Designing a minibinder against Cas2

The target was the bacterial CRISPR-associated endoribonuclease Cas2, or possibly one domain of it. Its binding site consisted mainly of helical surface, bordered by strand and loop residues.

Target sequence: MSEKFIVVVYDISSDKRRTKLHNILLNYGTPVQYSVFECLLNEREEKQMRQAVKKVIRPRKDHVRFYTLCANCQNKVETTGHREILGPPPPAIIIGDEDGDDRGG

Starting binder, 84 residues: SPFERLERLRRRVDAAIEAPIETPAEIEEFDRLLAELGDAFDDAHYELSSEAELERLDQEHVEIGQRARRRLREAEAELAARAQ

Co-folded model of the target and the binder:
Amino acid sequence: MSEKFIVVVYDISSDKRRTKLHNILLNYGTPVQYSVFECLLNEREEKQMRQAVKKVIRPRKDHVRFYTLCANCQNKVETTGHREILGPPPPAIIIGDEDGDDRGG
Amino acid sequence: SPFERLERLRRRVDAAIEAPIETPAEIEEFDRLLAELGDAFDDAHYELSSEAELERLDQEHVEIGQRARRRLREAEAELAARAQ
């Protein structure tokens, strides 16, 4: 089975869901920046990851992007600076039309 | 306790990495064990509040996960080669 280099970028409005998503993604890859994971997965593992993500996110409130690249494209990643991996980034302050209660479907 | 469950599952995964994996059923069982380990890390994460402890837990999760997935991919490749 061929491996793929998958970059997962997410914007999750709930602290609870963001922490849960972070913990799920640790099963599949490495947190490399604010709300960014890098994963090297075969097709079966990618399907598992996508299903686990789907179960956690609220599609009307949350956004997740999957950038699927070839495995060799991982070698083209360049990094400047260094960041400690301390868990999910701090939540953004959101002032909007939601009352702050997480209302699932 | 969540930490006792995590320790037990960590030991089981470490043992499974070193053991032969020769059948599709064994691959599925290893994959299921990894899912249980992930759940155990999640539960342990809930019990901690120190940033240093949480960082250490995440590092341990990544480290064992990478070893386990590498082993699983090796086993899948070996099984596919034998089937030809």

All structures and binding effects described here were computed, not measured.

Binder helices 2 and 3 met two patches on the target, one around K20, H22, N23, L26 and N27, the other around the charged E3, R44 and E45. Each trial made one or more substitutions in the working design, the best design up to that point.

1. G38->A added a methyl group in binder helix 2, where the glycine grazed target N27. Its computed effect on binding was strongly negative, and it was dropped. The variant could not be placed reliably on the target, so contacts offered no explanation.

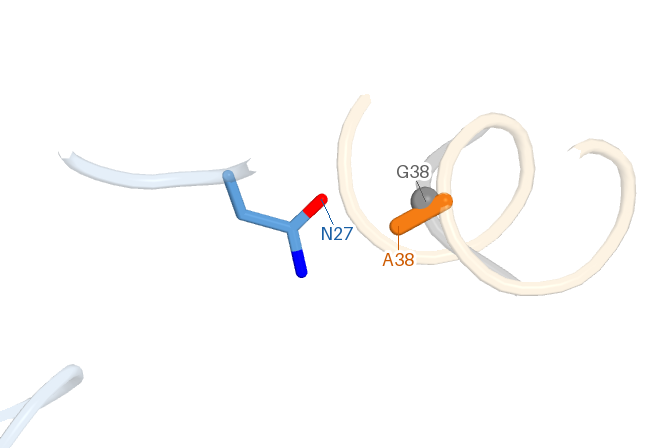
G38->A overlaid on the earlier pose near target N27, with the old residue gray, the new one orange and the target's residues blue. Only one of the repeated predictions is pictured each time, with dashes for its possible hydrogen bonds; the text follows the consensus of the predictions, so the two can differ.

2. D31->E, H45->I and H61->R came together. Binder D31 had formed a salt bridge with target R44 and a hydrogen bond with target Q48. Binder H45 had brushed target T19 and N23, while binder H61 lay against target L26 and hydrogen-bonded to target N27. In the model, the set seemed to disfavor complex formation greatly and was discarded. No dependable pose emerged, and no single substitution could be blamed.

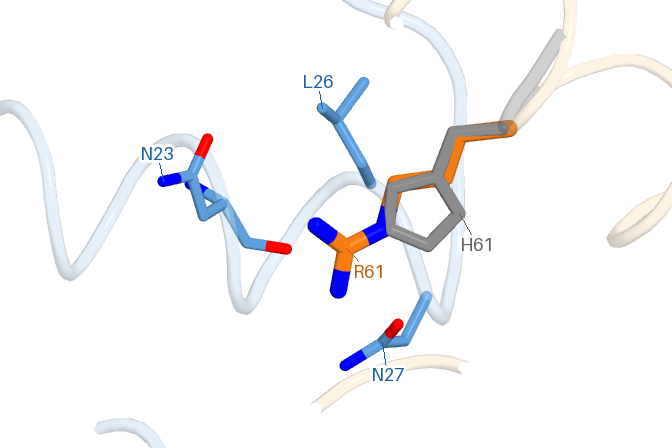
H61->R overlaid on the earlier pose, with target N23, L26 and N27.

3. D31->H replaced the helix 2 aspartate that engaged target R44 and Q48. The variant was predicted to bind far worse and was set aside. Its position on the target was uncertain, but histidine lacks the negative charge that probably suited target R44.

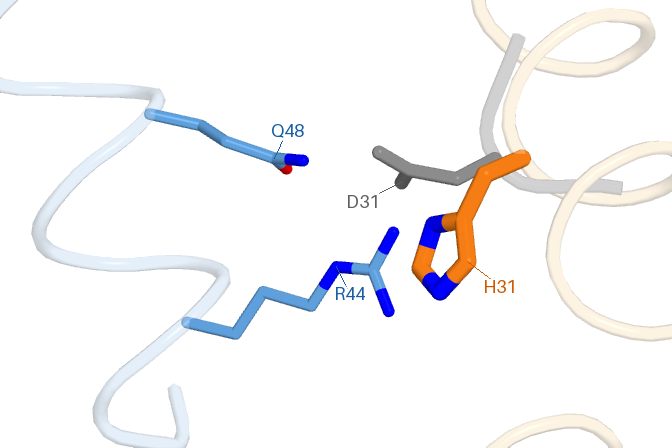
D31->H with target R44 and Q48.

4. D58->E lengthened an acidic side chain in helix 3 that hydrogen-bonded to target H22 and rested on target L26. The predicted consequence was strengthened binding, and the substitution was kept. Glutamate preserved both contacts, while the pose shifted and binder F41 settled against target N23 and L26. The extra methylene may have allowed a better seating without giving up the hydrogen bond.

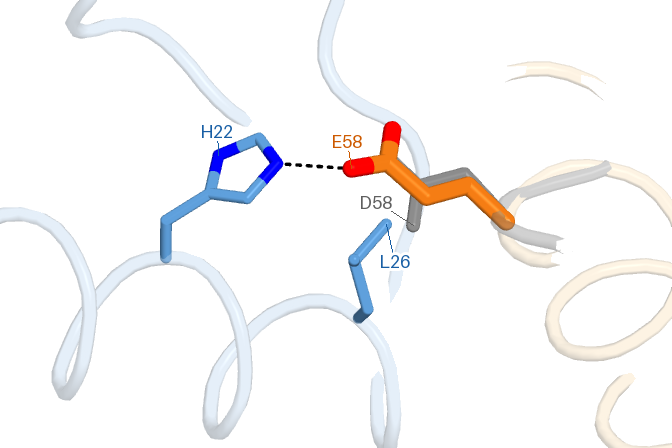
D58->E with target H22 and L26, the old binder overlaid on the new pose.

5. A35->L, V62->M and G65->A enlarged three binder residues across helices 2 and 3. Only V62 had consistently reached the target, lightly touching its L26, G29 and T30. According to the structural model, binding increased, and all three were carried forward. The leucine grazed target Y28 and Q48, the methionine packed against target L26 and T30, and the alanine met target N27. Added nonpolar packing probably helped, though the contributions were not separated.

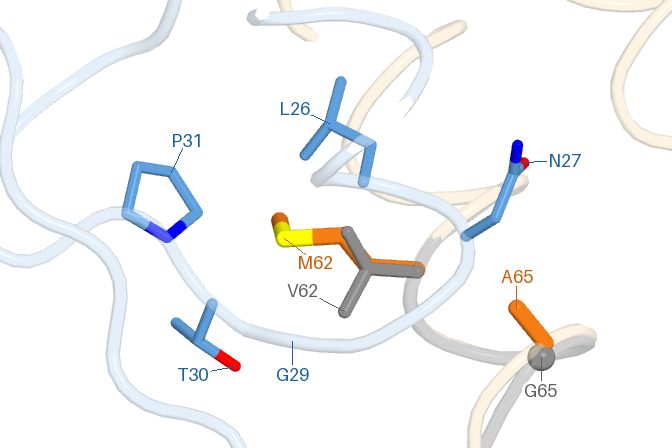
V62->M and G65->A with target L26, N27, G29, T30 and P31, the old binder overlaid on the new pose.

6. D42->T removed a helix 2 carboxylate that formed a salt bridge with target K20, from a residue that also packed against and hydrogen-bonded to target N23. Modelled association was strongly disfavored relative to the working design, so aspartate stayed. Threonine kept only the packing, and binder M62 and Q66 lost contacts with target T30. Losing the polar interactions likely outweighed new packing elsewhere.

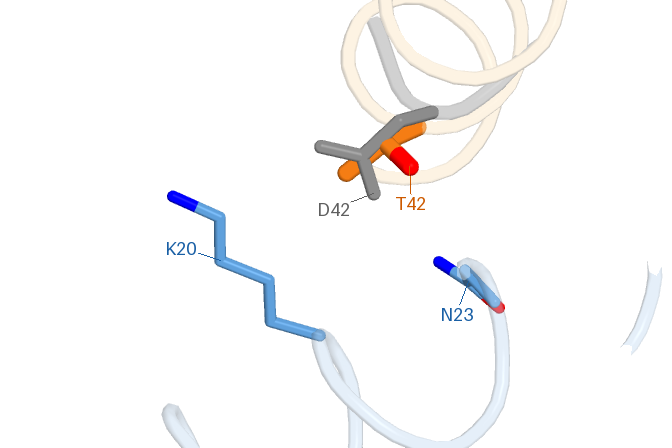
D42->T with target K20 and N23.

7. G38->S introduced a hydroxyl where glycine skimmed target N27. The computed effect on binding was negative, and serine was not adopted. It hydrogen-bonded to target N27, but binder H61 lost its packing against target L26. The new bond may not have repaid that loss and the cost of stripping water from a hydroxyl.

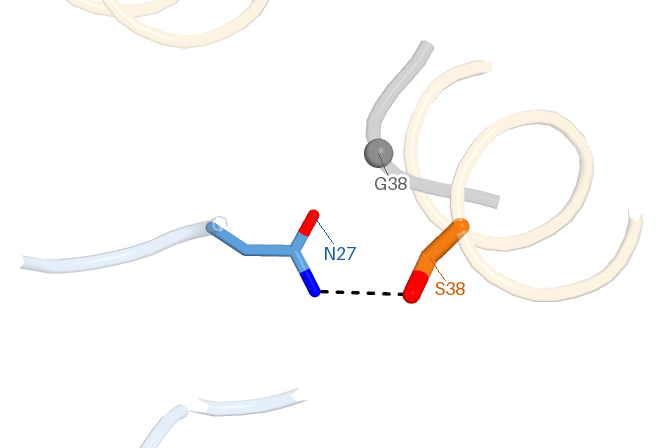
G38->S with target N27.

8. D31->E, H61->R and A65->V enlarged the binder's aspartate at target R44 and Q48, its histidine at target L26 and N27, and its alanine at target N27. Relative to the working design, the set was predicted to disfavor complex formation sharply and was dropped. All three kept their partners, and arginine also reached target N23. However, binder F41 lost its packing and binder D42 its salt bridge to target K20. The combined bulk may have unsettled that part of helix 2.

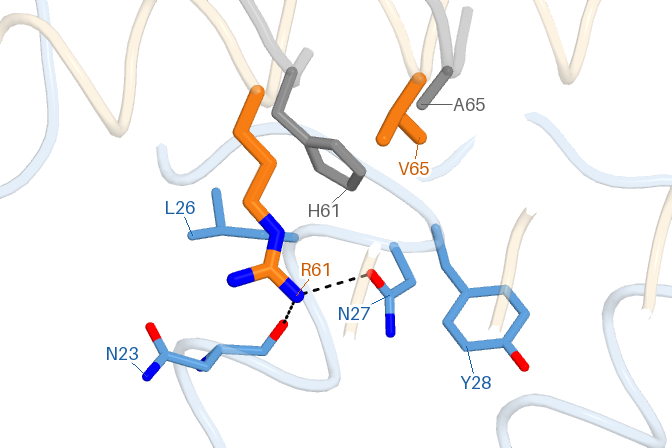
H61->R and A65->V with target N23, L26, N27 and Y28.

9. D42->T, H45->G and H61->R were combined. The aspartate had engaged target K20 and N23, binder H45 by now packed against and hydrogen-bonded to target N23, and binder H61 met target L26 and N27. The computed verdict was highly detrimental, and none was kept. Threonine held target N23 but not K20, glycine made no lasting contact, and arginine retained the histidine's partners. Binder F41 and M62 also lost packing. Several losses probably added up.

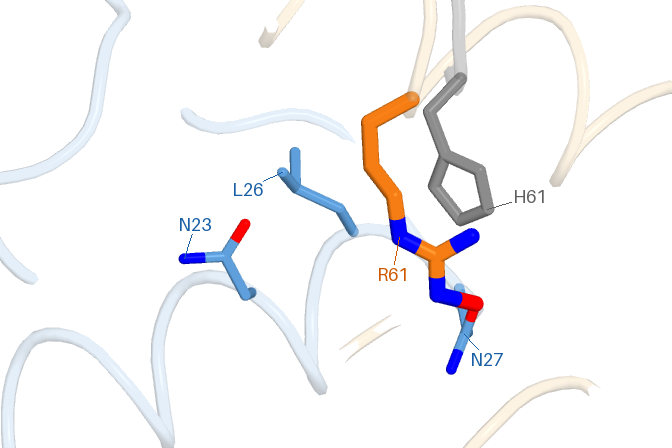
H61->R with target N23, L26 and N27.

10. R73->M replaced a helix 3 arginine that formed salt bridges with target E3 and E45 and a hydrogen bond with the backbone of target L40. The predicted consequence was greatly weakened binding, so arginine remained. No trustworthy pose was found. Methionine offers neither charge nor a side-chain hydrogen-bond donor, which this acidic patch probably required.

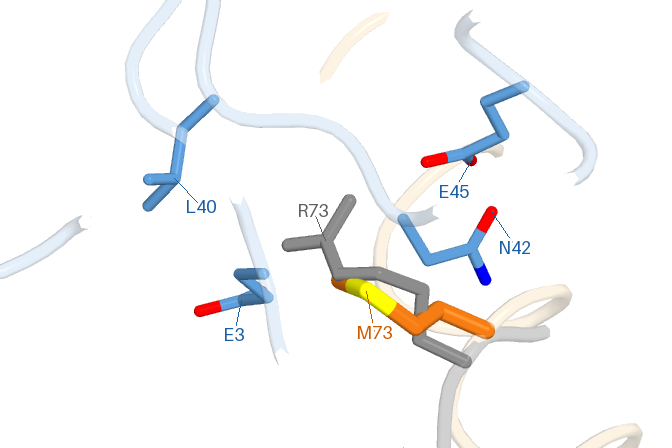
R73->M with target E3, L40, N42 and E45.

11. G38->A was tried on the current working design, where glycine still just touched target N27. According to the structural model, it increased binding, and it was adopted. Alanine packed against target I24, and binder I27, D31 and L34 gained contacts with target R44, Q48 and N27, respectively. Binder D42 lost its salt bridge to target K20, and binder H45 and Q66 each lost a contact. The reversal from trial 1 suggested that the intervening substitutions had made room for the methyl group.

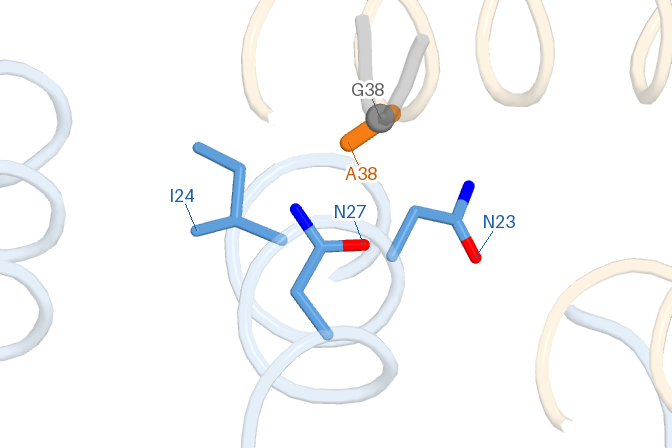
G38->A with target N23, I24 and N27, the old binder overlaid on the new pose.

12. L72->M changed a helix 3 leucine that scarcely reached target R44. Predicted association was favored over the working design, and the variant took its place. Methionine packed against that arginine, and binder L34 gained packing against target N27. The longer, unbranched side chain probably fitted better alongside the arginine.

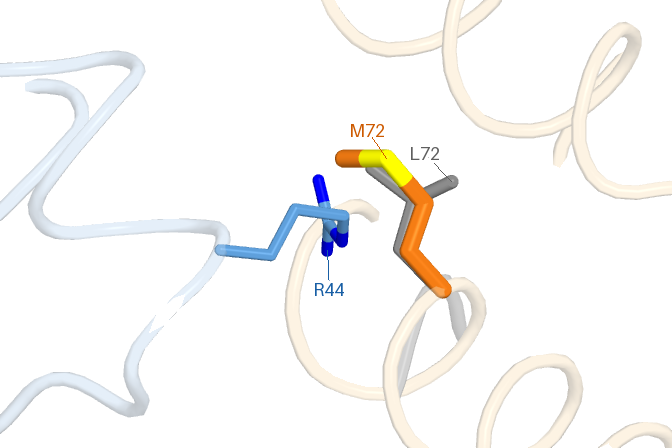
L72->M with target R44.

13. E58->N shortened and neutralized the residue that hydrogen-bonded to target H22 and lay against target L26. The computed effect on binding was strongly negative, and glutamate was retained. Asparagine still touched target L26 but traded target H22 for packing and a backbone hydrogen bond at target L86. The pose shifted, and binder I27, D31 and L34 lost contacts despite gains elsewhere. The link to target H22 likely helped to position the binder.

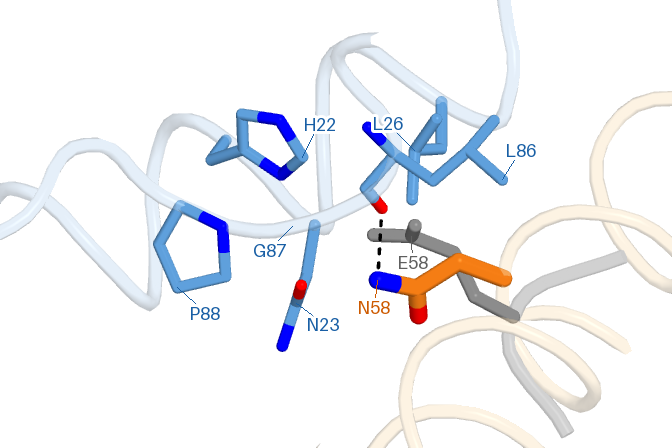
E58->N with target H22, N23, L26, L86, G87 and P88.

14. D31->S shortened the residue that paired with target R44 and packed against target Q48. In the model it seemed to disfavor complex formation severely, and it was discarded. Serine hardly reached either partner, and binder I27 and L34 lost their contacts, although binder D42 regained its salt bridge. Together with trial 3, this suggested that the negative charge anchored this end of helix 2.

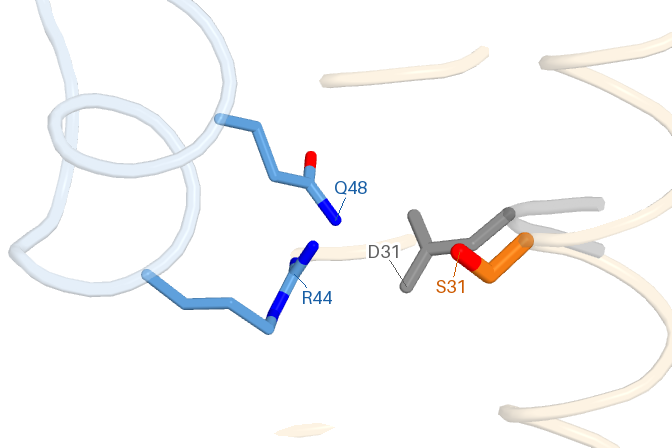
D31->S with target R44 and Q48, the old binder overlaid on the new pose.

15. D42->T was repeated, with the aspartate now packing against target K20 and N23 and hydrogen-bonding to the latter. It was predicted to be essentially inconsequential, and the working design stood. Threonine kept the hydrogen bond and the packing against target K20, while binder Y46 met target T19. Unlike in trial 6, there was no salt bridge to lose, which may explain the tolerance.

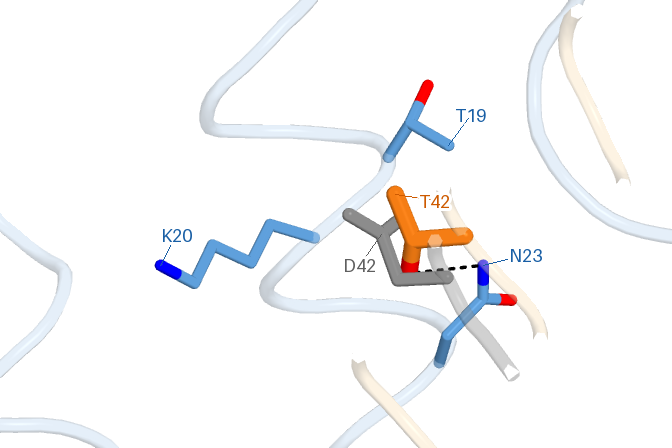
D42->T with target T19, K20 and N23.

16. E74->Q neutralized a helix 3 residue with no persistent target contact. Predicted binding was roughly preserved, and the substitution was not carried forward. Glutamine made no stable contact either, so this charge probably mattered little to the interface.

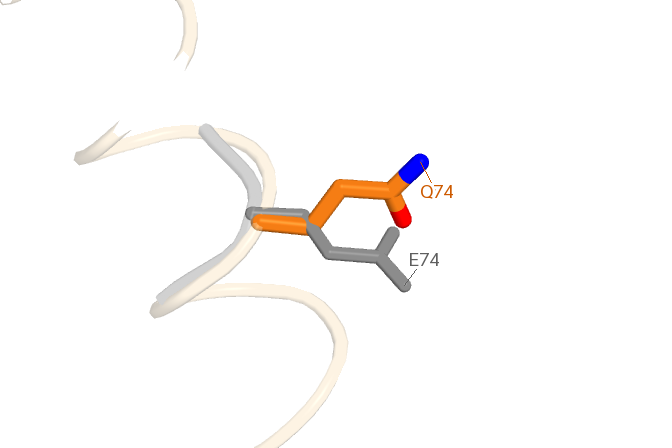
E74->Q, with no target residue near enough to be drawn.

17. F41->L replaced a helix 2 aromatic ring that lay against target N23 and L26. According to the structural model, binding was about unchanged, and phenylalanine stayed. Leucine packed only against target N23, suggesting that the ring's contact with target L26 was dispensable here.

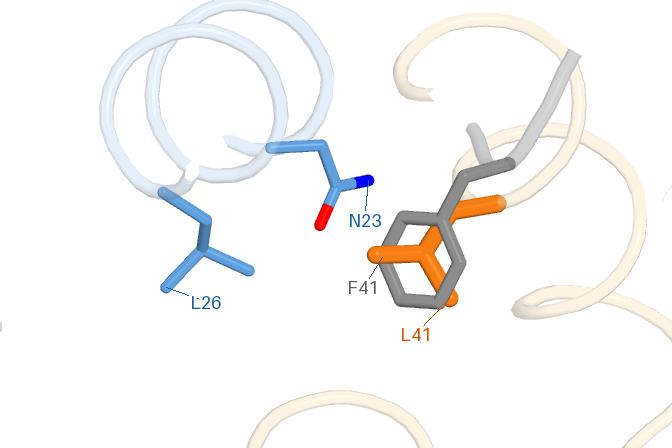
F41->L with target N23 and L26.

The best design overall came from trial 12 and carried A35->L, G38->A, D58->E, V62->M, G65->A and L72->M. It was predicted to bind far better than the starting design, with a confidently modelled interface.

Final binder: SPFERLERLRRRVDAAIEAPIETPAEIEEFDRLLLELADAFDDAHYELSSEAELERLEQEHMEIAQRARRRMREAEAELAARAQ

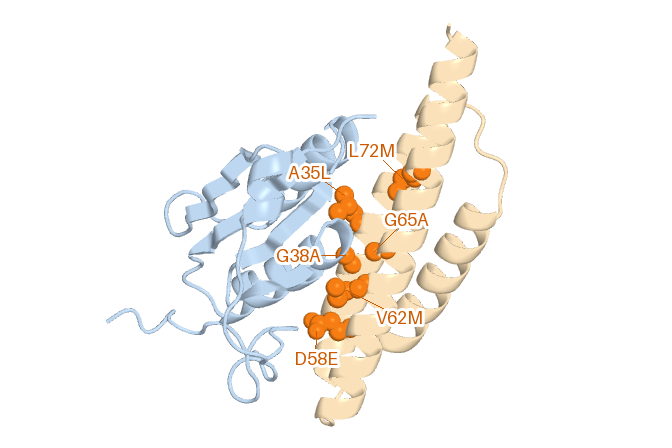
The whole final complex, with the target pale blue, the binder pale orange and the side chains that differ from the start as orange spheres.

For this target, the predictions favored three charged anchors on the binder: aspartate at 31 for target R44, glutamate at 58 for target H22, and arginine at 73 for target E3 and E45. Binder D39, R69 and E76 formed further salt bridges with target K20, E45 and R44, respectively, but were never varied.

Around these anchors, the predictions favored nonpolar packing. Methionine at binder position 72 suited target R44, and alanine at 38 suited target I24, though only after other substitutions. Binder L35, M62 and A65 helped as a group, finally resting on target A52, L26 and T30, and N27. Binder position 41 accepted phenylalanine or leucine.

The predictions argued against neutralizing the anchors, placing serine at binder position 38, or replacing binder D42 while it held a salt bridge. Every combination containing H61->R also fared poorly, although that substitution was never tested alone, so histidine remained the better-supported partner for target L26 and N27.